The target was a putative ArsR family transcriptional regulator from Ignavibacteria, or possibly one domain of it. Its binding site lay mainly along a helical surface of aromatic, hydroxyl-bearing and basic side chains, bordered by strands.

Target sequence: MDKLIEKFKALSDETRLRILNLFLKSGKNLCVCELMDALQLPQYAISKALTILKSADFFTTEKEGTWVYYKLKKESQENKNILSFIKNNLSSTILDQDEERLNKRLMLREKDKCVVGIIPEEDLLKLIKEKIED

Starting minibinder, 93 residues: NEEEEEEEREEAEEKLEKLINYLRENGRDDLAEVAEKILEAGVERPLFFEEDDEGLTIAVQLKDGSVVWYDSFQGNLGLVDNLTEEQIEELRQ

Predicted complex (target, then binder):
């Protein structure tokens, strides 16, 4: 009972649901900088949200070079049921906007790997425009 | 009240000391020295602290209202100012 309560408490937050939606819709392991850009939130907000979700056993991390990827834990039947419910019941304009920004941010990957970290917004937009024009 | 403020200050100092020890154990003496200067300058209260076998994440509010933040998974120490009371409350929840 206590572990399930911790999971539901972790899910009772807009930012944490927005993060989960991005993992569910993209199907990718994601870096903090990508979530920052997708949600338009500062690092401390994303870091706190990920820490709470990881403490509730929704995420593991994988280090690859200098990058830390968060990976959604889908193996347990409990997580499968909870994540399936969320995926099937979340819909909003905010979530669509998050997904659009994530898709643009993911264009900065090379061979599907993070290579661009935290950058000022104007520089990020410039990089995306350059990639789109190619 | 003053007792609650003193308890929060003592907790913030304790959490920051845990951060300092963590940084030195992981070869980040450069960041540990910064954190020690912050501790000497004075802290007001903890906002967020989570620690497990893989790392820690911490936010502590300073006397001037700014927030020091560390996320061991990203490996950087930050200072964030001009947060609203609503943003501070979100950090505490």
């Amino acid at each position: 009972m206590d572990k399930l309560i911790e999971k539901f408490k972790a899910l009772s937050d807009e930012t944490r649901l927005r993060i989960l939606n991005l993992f569910l819709k993209s199907g990718k392991n994601l870096c903090v900088c990508e979530l920052m850009d997708a949600l338009q939130l500062p690092q401390y907000a994303i870091s706190k949200a990920l820490t709470i979700l990881k403490s509730a056993d929704f995420f593991t991390t994988e280090k690859e070079g200098t990058w830390v990827y968060y990976k959604l834990k889908k193996e347990s039947q409990e997580n499968k049921n909870i994540l399936s419910f969320i995926k099937n019941n979340l819909s909003s304009t905010i979530l669509d906007q998050d997904e659009e920004r994530l898709n643009k941010r993911l264009m900065l990957r090379e061979k599907d790997k993070c290579v661009v970290g935290i950058i000022p917004e104007e520089d990020l937009l410039k990089l995306i425009k350059e990639k789109i024009e190619d | 009240n003053e007792e609650e403020e003193e308890e929060e200050r003592e907790e913030a100092e304790e959490k920051l000391e845990k951060l300092i020890n963590y940084l030195r154990e992981n070869g980040r003496d450069d960041l540990a020295e910064v954190a020690e200067k912050i501790l000497e300058a004075g802290v007001e209260r903890p906002l967020f602290f989570e620690e497990d076998d893989e790392g820690l994440t911490i936010a502590v509010q300073l006397k001037d209202g700014s927030v020091v933040w560390y996320d061991s998974f990203q490996g950087n120490l930050g200072l964030v100012d001009n947060l609203t009371e609503e943003q501070i409350e979100e950090l505490r929840q």

All structures and binding effects described here were computed, and none was measured.

In the starting model, binder Trp69, Val80, Leu83 and Leu91 gathered around target Tyr44, while binder Phe48 lay against target Lys48, Thr51 and Ile52. Binder Asp71, Thr57 and Glu50 hydrogen-bonded to target Ser47, Thr51 and Ser55, respectively. Binder Asp52 and Glu54 formed salt bridges with target Lys54, and binder Glu90 and Leu91 made backbone hydrogen bonds to target Lys48. Each step applied its swaps to the working design, meaning the best binder up to that point.

In step 1, the complex formed with the binder bearing p.Val80Ile + p.Glu90Val + p.Leu91Ile was predicted to be far looser than the starting complex. Binder Val80 in strand 4 and Leu91 in helix 3 had both touched target Tyr44, with binder Glu90 holding target Lys48 through the backbone. The variant could not be placed reliably. Valine and isoleucine branch close to the backbone and may have unsettled helix 3, although no swap was tested alone.

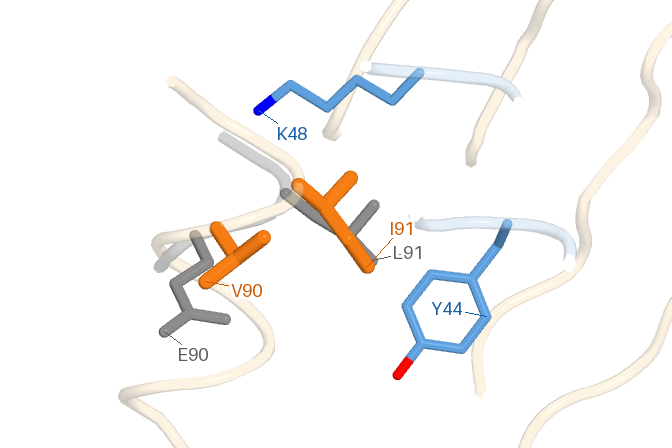
Binder p.Leu91Ile + p.Glu90Val overlaid on the earlier pose, with old side chains in gray, new ones in orange, and target Tyr44 and Lys48 in blue. Here and below, any dashes link polar atoms that lie close in one sampled model; the text follows the consensus of the predictions, so the two can differ.

Step 2 examined binding for p.Thr57Asp + p.Gln74Thr + p.Gln93Arg, and the computed result was a large loss. Binder Thr57 in strand 2 had both packed against and hydrogen-bonded to target Thr51. In the binder's loops, Gln74 had rested on target Val32 and Gln93 had grazed target Lys48. No dependable pose emerged, but aspartate lacks threonine's methyl group and would plausibly be costly to bury.

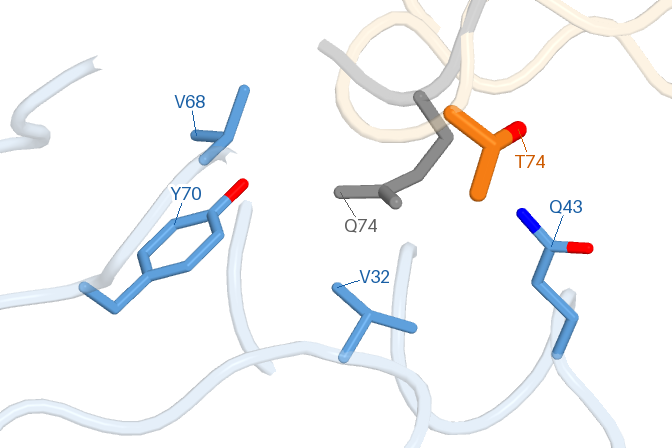
Binder p.Gln74Thr overlaid on the earlier pose, near target Val32, Gln43, Val68 and Tyr70.

Step 3 considered p.Glu54Asp + p.Gln87Tyr, which tended to worsen modelled binding. Binder Glu54 had reached from a loop to target Lys54, whereas binder Gln87 in helix 3 had only brushed target Tyr44. Aspartate keeps the charge on a shorter side chain and may have reached the lysine less easily, though the variant's placement was too uncertain to tell.

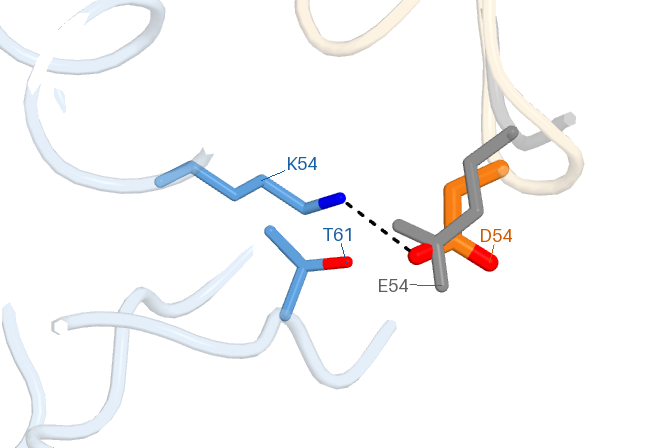
Binder p.Glu54Asp beside target Lys54 and Thr61.

Introduced in step 4, p.Phe48Met + p.Asp71Leu + p.Leu91Met gave a predicted affinity that was severely compromised. The swaps removed the strand 1 ring that had covered target Lys48, Thr51 and Ile52, took away the strand 3 carboxylate bonded to target Ser47, and altered a contact with target Tyr44. The new contacts could not be established, but a leucine side chain cannot hydrogen-bond to serine.

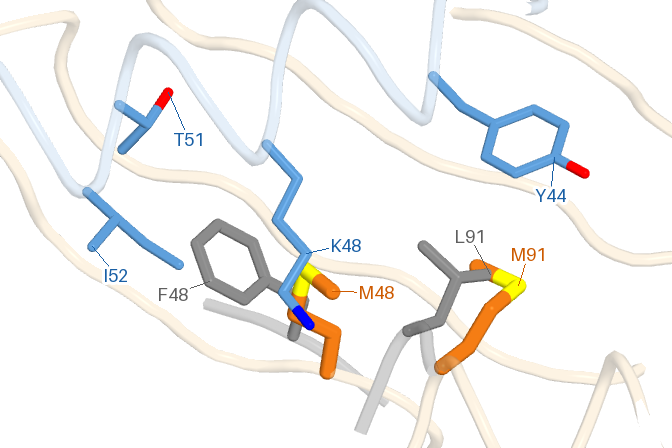
Binder p.Phe48Met + p.Leu91Met overlaid on the earlier pose, with target Tyr44, Lys48, Thr51 and Ile52.

In step 5, the affinity conferred by p.Leu83Ile + p.Leu91Ile was expected to trail that of the working design. Both binder leucines, one in a loop and one in helix 3, had leaned on target Tyr44, and the variant had no trustworthy pose. Since isoleucine matches leucine in size and is similarly hydrophobic, side-chain shape probably mattered at one or both positions.

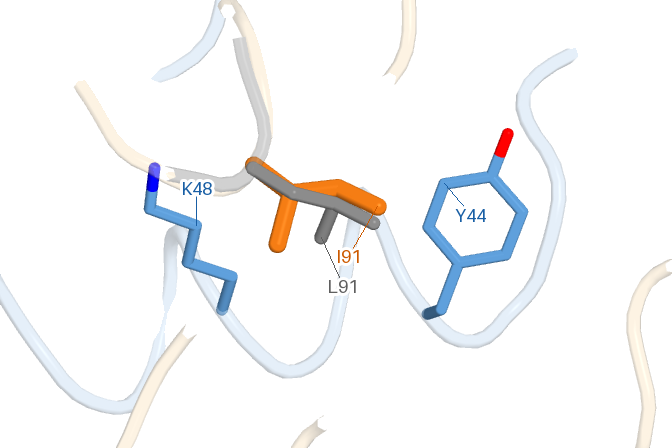
Binder p.Leu91Ile overlaid on the earlier pose, with target Tyr44 and Lys48.

With p.Phe48Thr + p.Asn76Tyr in step 6, the modelled complex was likely far looser than with the working design. Binder Asn76 in strand 4 had scarcely met target Gln43, while binder Phe48 had spread across target Lys48, Thr51 and Ile52. Threonine may have been too small for that patch, or tyrosine too bulky for its place. The unresolved binding geometry left both possibilities open.

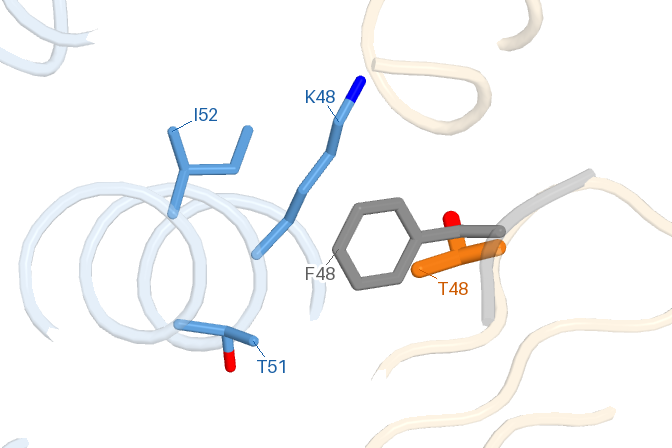
Binder p.Phe48Thr overlaid on the earlier pose, facing target Lys48, Thr51 and Ile52.

Binding was examined for p.Gln74Leu + p.Glu90Ser in step 7, and the prediction was a loss. Binder Gln74 had contacted target Val32, and binder Glu90 had bonded through the backbone to target Lys48. Leucine might seem a natural partner for valine, yet no reliable complex resulted. Serine's lower helix propensity, or the removal of an acid near the lysine, could have contributed.

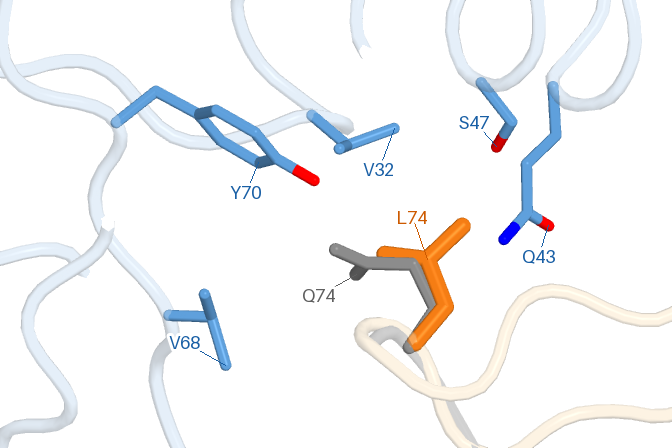
Binder p.Gln74Leu overlaid on the earlier pose, among target Val32, Gln43, Ser47, Val68 and Tyr70.

Step 8 brought p.Phe48Trp + p.Asp71Glu + p.Leu91Phe, which greatly worsened predicted binding. Each swap kept the general chemistry but enlarged a side chain that had already met the target, near Thr51, Ser47 and Tyr44, respectively. Crowding was a reasonable inference, although the variant could not be positioned with any certainty. The starting sequence remained the working design.

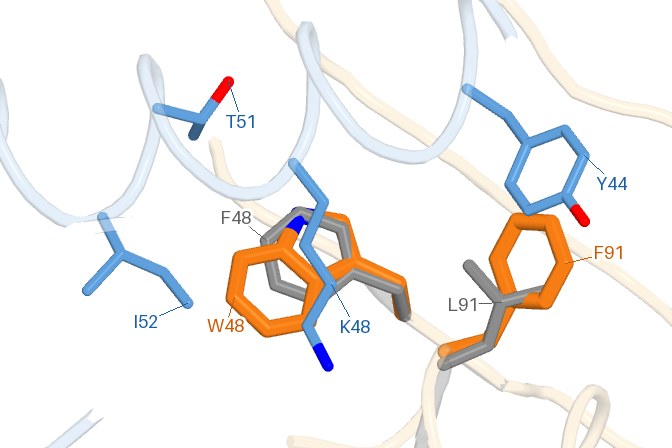
Binder p.Phe48Trp + p.Leu91Phe overlaid on the earlier pose, with target Tyr44, Lys48, Thr51 and Ile52.

Introduced in step 9, p.Ala59Ile + p.Leu83Met gave a computed affinity that was greatly improved. In binder strand 2, Ala59 had made no consistent contact, whereas Ile59 lightly touched target Tyr44 and Lys48. Binder Met83 lay against target Tyr44 as leucine had, and binder Asn76 gained packing against target Gln43. The larger hydrophobic residue at position 59 may have filled a gap, though the swaps were not separated. Both entered the working design.

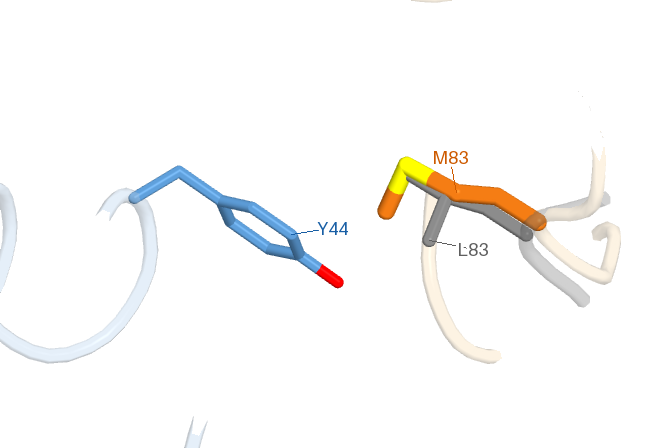
Binder p.Leu83Met beside target Tyr44, with the old binder overlaid on the new pose.

In step 10, the affinity conferred by p.Glu7Arg + p.Glu50Asn + p.Phe73Leu was predicted to exceed that of the working design. Binder position 7, in helix 1, had no steady contact before or after. Binder Asn50 in strand 1 kept the packing against target Thr51 and hydrogen-bonded to target Ser55, as glutamate had in the starting model. In a binder loop, Phe73 had pressed on target Lys54 and Thr61, while Leu73 only skimmed target Thr61, Val68 and Tyr70. Binder Asp52 lost its salt bridge and binder Asn76 its packing, so the contacts did not readily explain the gain. All three swaps were carried forward.

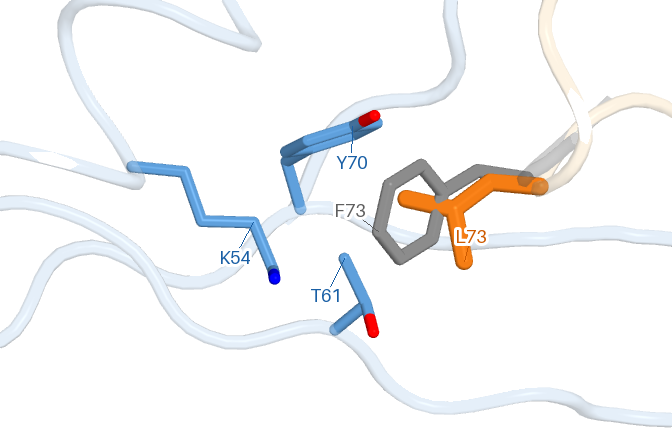
Binder p.Phe73Leu near target Lys54, Thr61 and Tyr70.

In step 11, the modelled complex bearing p.Asn76Ser + p.Met83Leu was about as tight as that of the working design. Binder Ser76 hydrogen-bonded to target Gln43 as asparagine had, and binder Leu83 replaced methionine against target Tyr44. The tolerated return to leucine hinted that binder Ile59 had mattered more in step 9, although the accompanying changes prevented a clean comparison. Neither swap was kept.

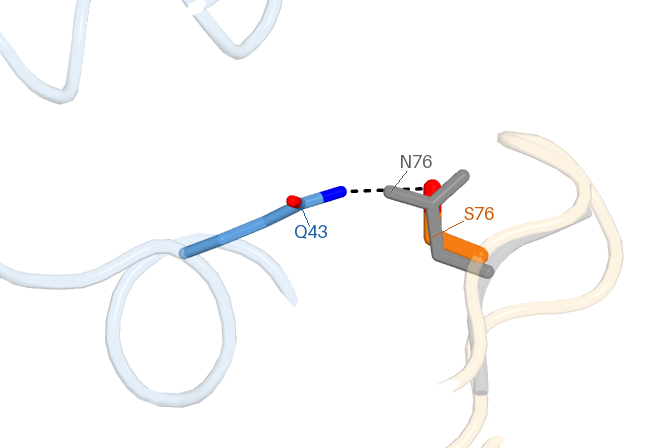
Binder p.Asn76Ser beside target Gln43.

Step 12 examined p.Asn50His + p.Asp52Glu + p.Asp71Tyr, and the result was a large loss of predicted binding. Binder Asn50 and Asp71 had hydrogen-bonded to target Ser55 and Ser47, while binder Asp52 in strand 1 had just reached target Lys54. No credible pose was obtained. Small target serines allow a close approach, which the bulkier replacements may have obstructed.

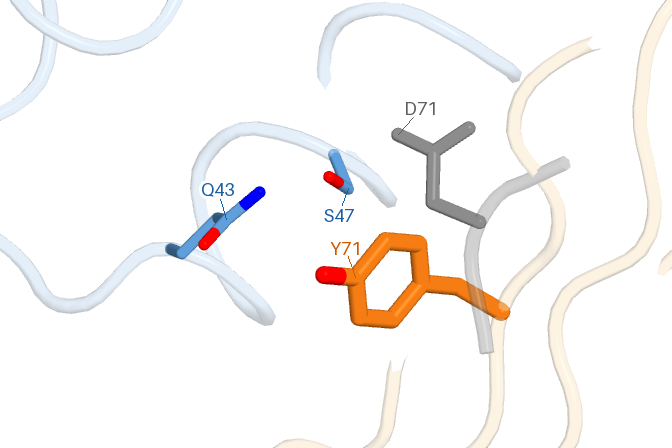
Binder p.Asp71Tyr overlaid on the earlier pose, near target Gln43 and Ser47.

Step 13 considered p.Asp52Tyr + p.Leu73Asn + p.Arg92Ser, which sharply worsened computed binding. Binder position 52 traded a faint contact with target Lys54 for one with Thr51, and binder Asn73 settled against target Tyr70. Binder Ser92 in helix 3 grazed target Lys48 as arginine had, but binder Glu90 lost its backbone bond to that lysine. This loss, or the removal of an acid near target Lys54, may have outweighed the new packing.

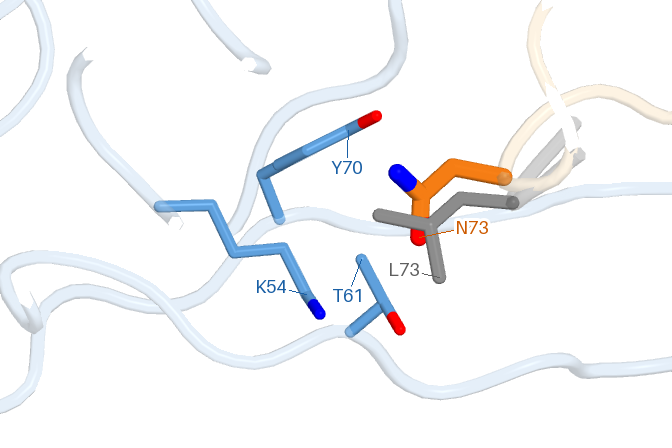
Binder p.Leu73Asn near target Lys54, Thr61 and Tyr70, with the old binder overlaid on the new pose.

Introduced in step 14, p.Glu54Trp + p.Leu91Met left the expected affinity heavily compromised. Binder Trp54 found no stable partner in place of the salt bridge to target Lys54. Binder Met91 retained leucine's contacts and added packing against target Ala45 and Lys48, while binder Leu73 closed onto target Thr61 and Val68. The extra packing apparently could not offset the missing charge pair, although methionine may have carried its own cost.

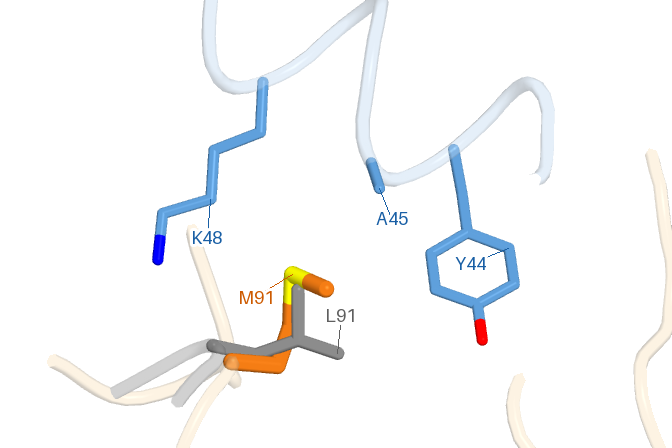
Binder p.Leu91Met with target Tyr44, Ala45 and Lys48.

In step 15, the predicted affinity conferred by p.Phe48Arg + p.Asp71Glu fell far below that of the working design. The variant's position was undetermined, but arginine would bring positive charge to where the binder's ring had lain against target Lys48 and Ile52. Glutamate may also have been too long to preserve the bond to target Ser47.

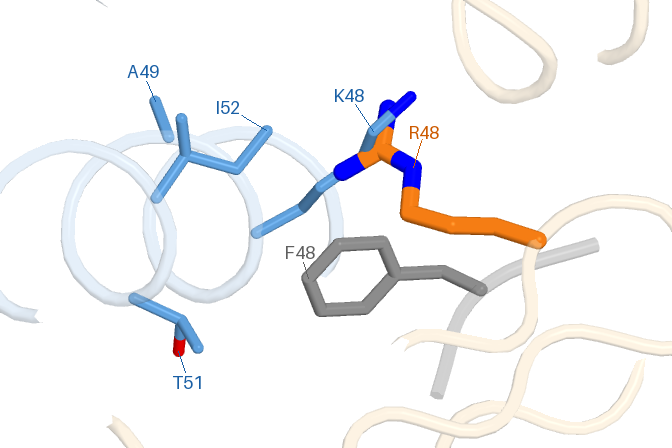
Binder p.Phe48Arg overlaid on the earlier pose, facing target Lys48, Ala49, Thr51 and Ile52.

The complex bearing p.Asn50Val + p.Leu73Phe + p.Leu91Lys in step 16 was computed to be far looser. Binder Val50 still met target Thr51 but could not bond to Ser55, and binder Lys91 gave up leucine's contacts with target Tyr44 and Lys48, perhaps through charge repulsion. Binder Phe73 regained its place against target Lys54 and Thr61, and binder Ile59 packed against target Tyr44, seemingly without making up the difference.

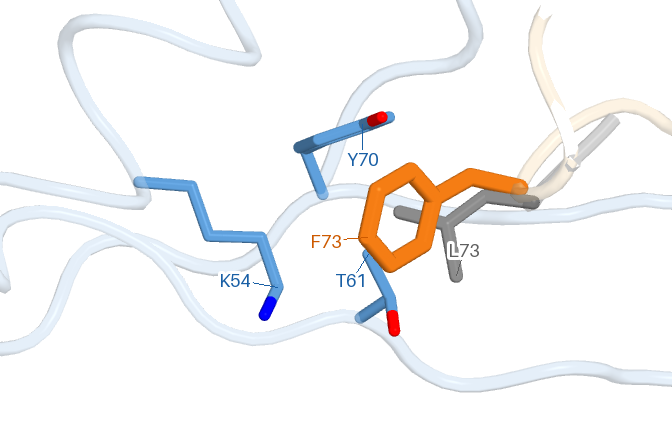
Binder p.Leu73Phe near target Lys54, Thr61 and Tyr70, with the old binder overlaid on the new pose.

Binding was examined for p.Trp69Asn + p.Leu91Ser in step 17, and the modelled result was a large loss. Binder Trp69 in strand 3 had spanned target Gln43 and Tyr44, whereas asparagine met only the tyrosine. Binder Ser91 kept the backbone bond to target Lys48 but no longer packed against Tyr44. Binder Ile59 shifted from target Lys48 to Tyr44, binder Asn50 lost its hydrogen bond, and binder Thr57 lost its packing. Thinning the hydrophobic cluster thus appeared to disturb the wider interface.

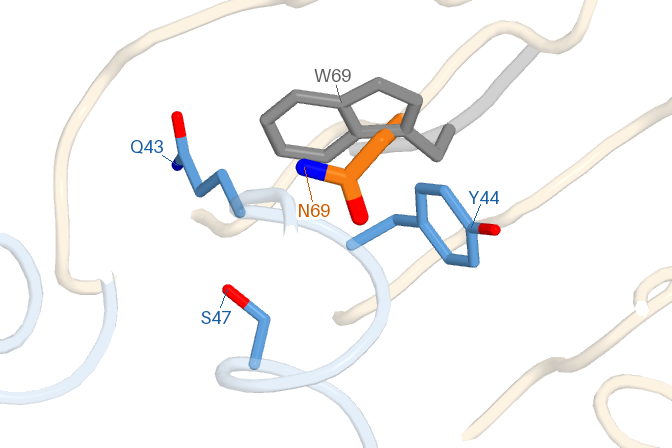
Binder p.Trp69Asn with target Gln43, Tyr44 and Ser47.

Step 18 brought p.Glu54Gln + p.Arg92Pro, which made predicted binding much worse. Binder Gln54 reduced the salt bridge with target Lys54 to a hydrogen bond. Where arginine had only brushed target Lys48, binder Pro92 made a backbone bond to it and packed against target Thr15, Ala45 and Ala49. Binder Leu91 and Gln93 gained contacts with target Ala45 and Asp13, respectively, but binder Glu90 and Leu91 lost their backbone bonds to target Lys48. The new contacts were presumably worth less than those surrendered.

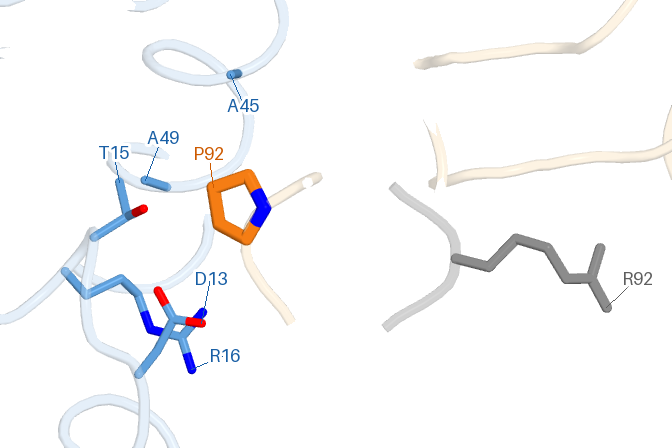
Binder p.Arg92Pro near target Asp13, Thr15, Arg16, Ala45 and Ala49, with the old binder overlaid on the new pose.

Introduced in step 19, p.Asn50Thr + p.Arg92Tyr gave a computed affinity that was greatly reduced. Binder Thr50 stayed against target Thr51 without bonding to Ser55, and binder Tyr92 remained marginal to target Lys48. Binder Asp52 recovered its salt bridge with target Lys54. The missing serine bond, also seen in step 16, was a plausible cause but was never isolated.

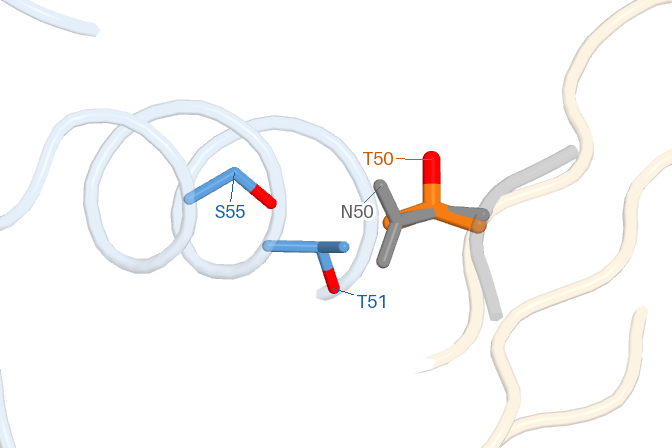
Binder p.Asn50Thr beside target Thr51 and Ser55.

The best design overall was that of step 10, carrying p.Glu7Arg + p.Glu50Asn + p.Ala59Ile + p.Phe73Leu + p.Leu83Met. Its interface was modelled with confidence, and it was predicted to bind far better than the start.

Final sequence: NEEEEEREREEAEEKLEKLINYLRENGRDDLAEVAEKILEAGVERPLFFNEDDEGLTIIVQLKDGSVVWYDSLQGNLGLVDNMTEEQIEELRQ

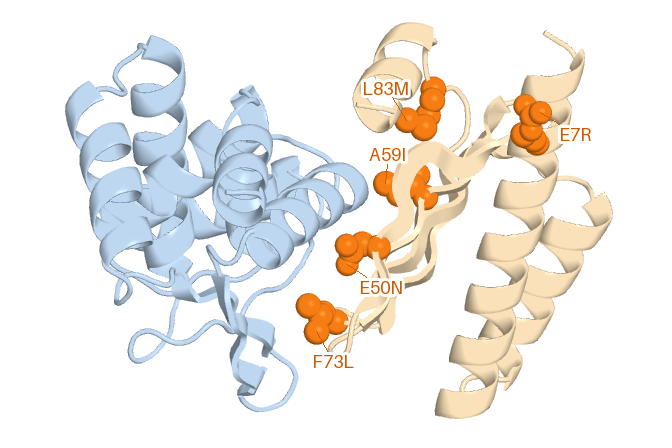
The whole final complex, with the target in pale blue, the binder in pale orange, and side chains differing from the start as orange spheres.

Taken together, the predictions favored a closely fitted hydrophobic center. Binder Trp69, Val80, Leu91 and either methionine or leucine at 83 surrounded target Tyr44, binder Ile59 lay against target Lys48, and binder Phe48 covered target Lys48, Thr51 and Ile52. They also favored compact polar partners: binder Asp71 for target Ser47, binder Thr57 for target Thr51, binder Asn50 for target Ser55, and asparagine or serine at binder position 76 for target Gln43. At the edges, the preferred binder kept Glu54 paired with target Lys54, Gln74 against target Val32, and the backbone of residues 90 and 91 bonded to target Lys48.

Because swaps always came in groups, the cautions were inferences. The predictions disfavored variants that replaced binder Phe48 or Leu91, even conservatively, or that shrank binder Trp69, enlarged Asp71, shortened or neutralized Glu54, or gave up the hydrogen bond of Asn50. Added contacts elsewhere did not rescue predicted binding when these features were lost.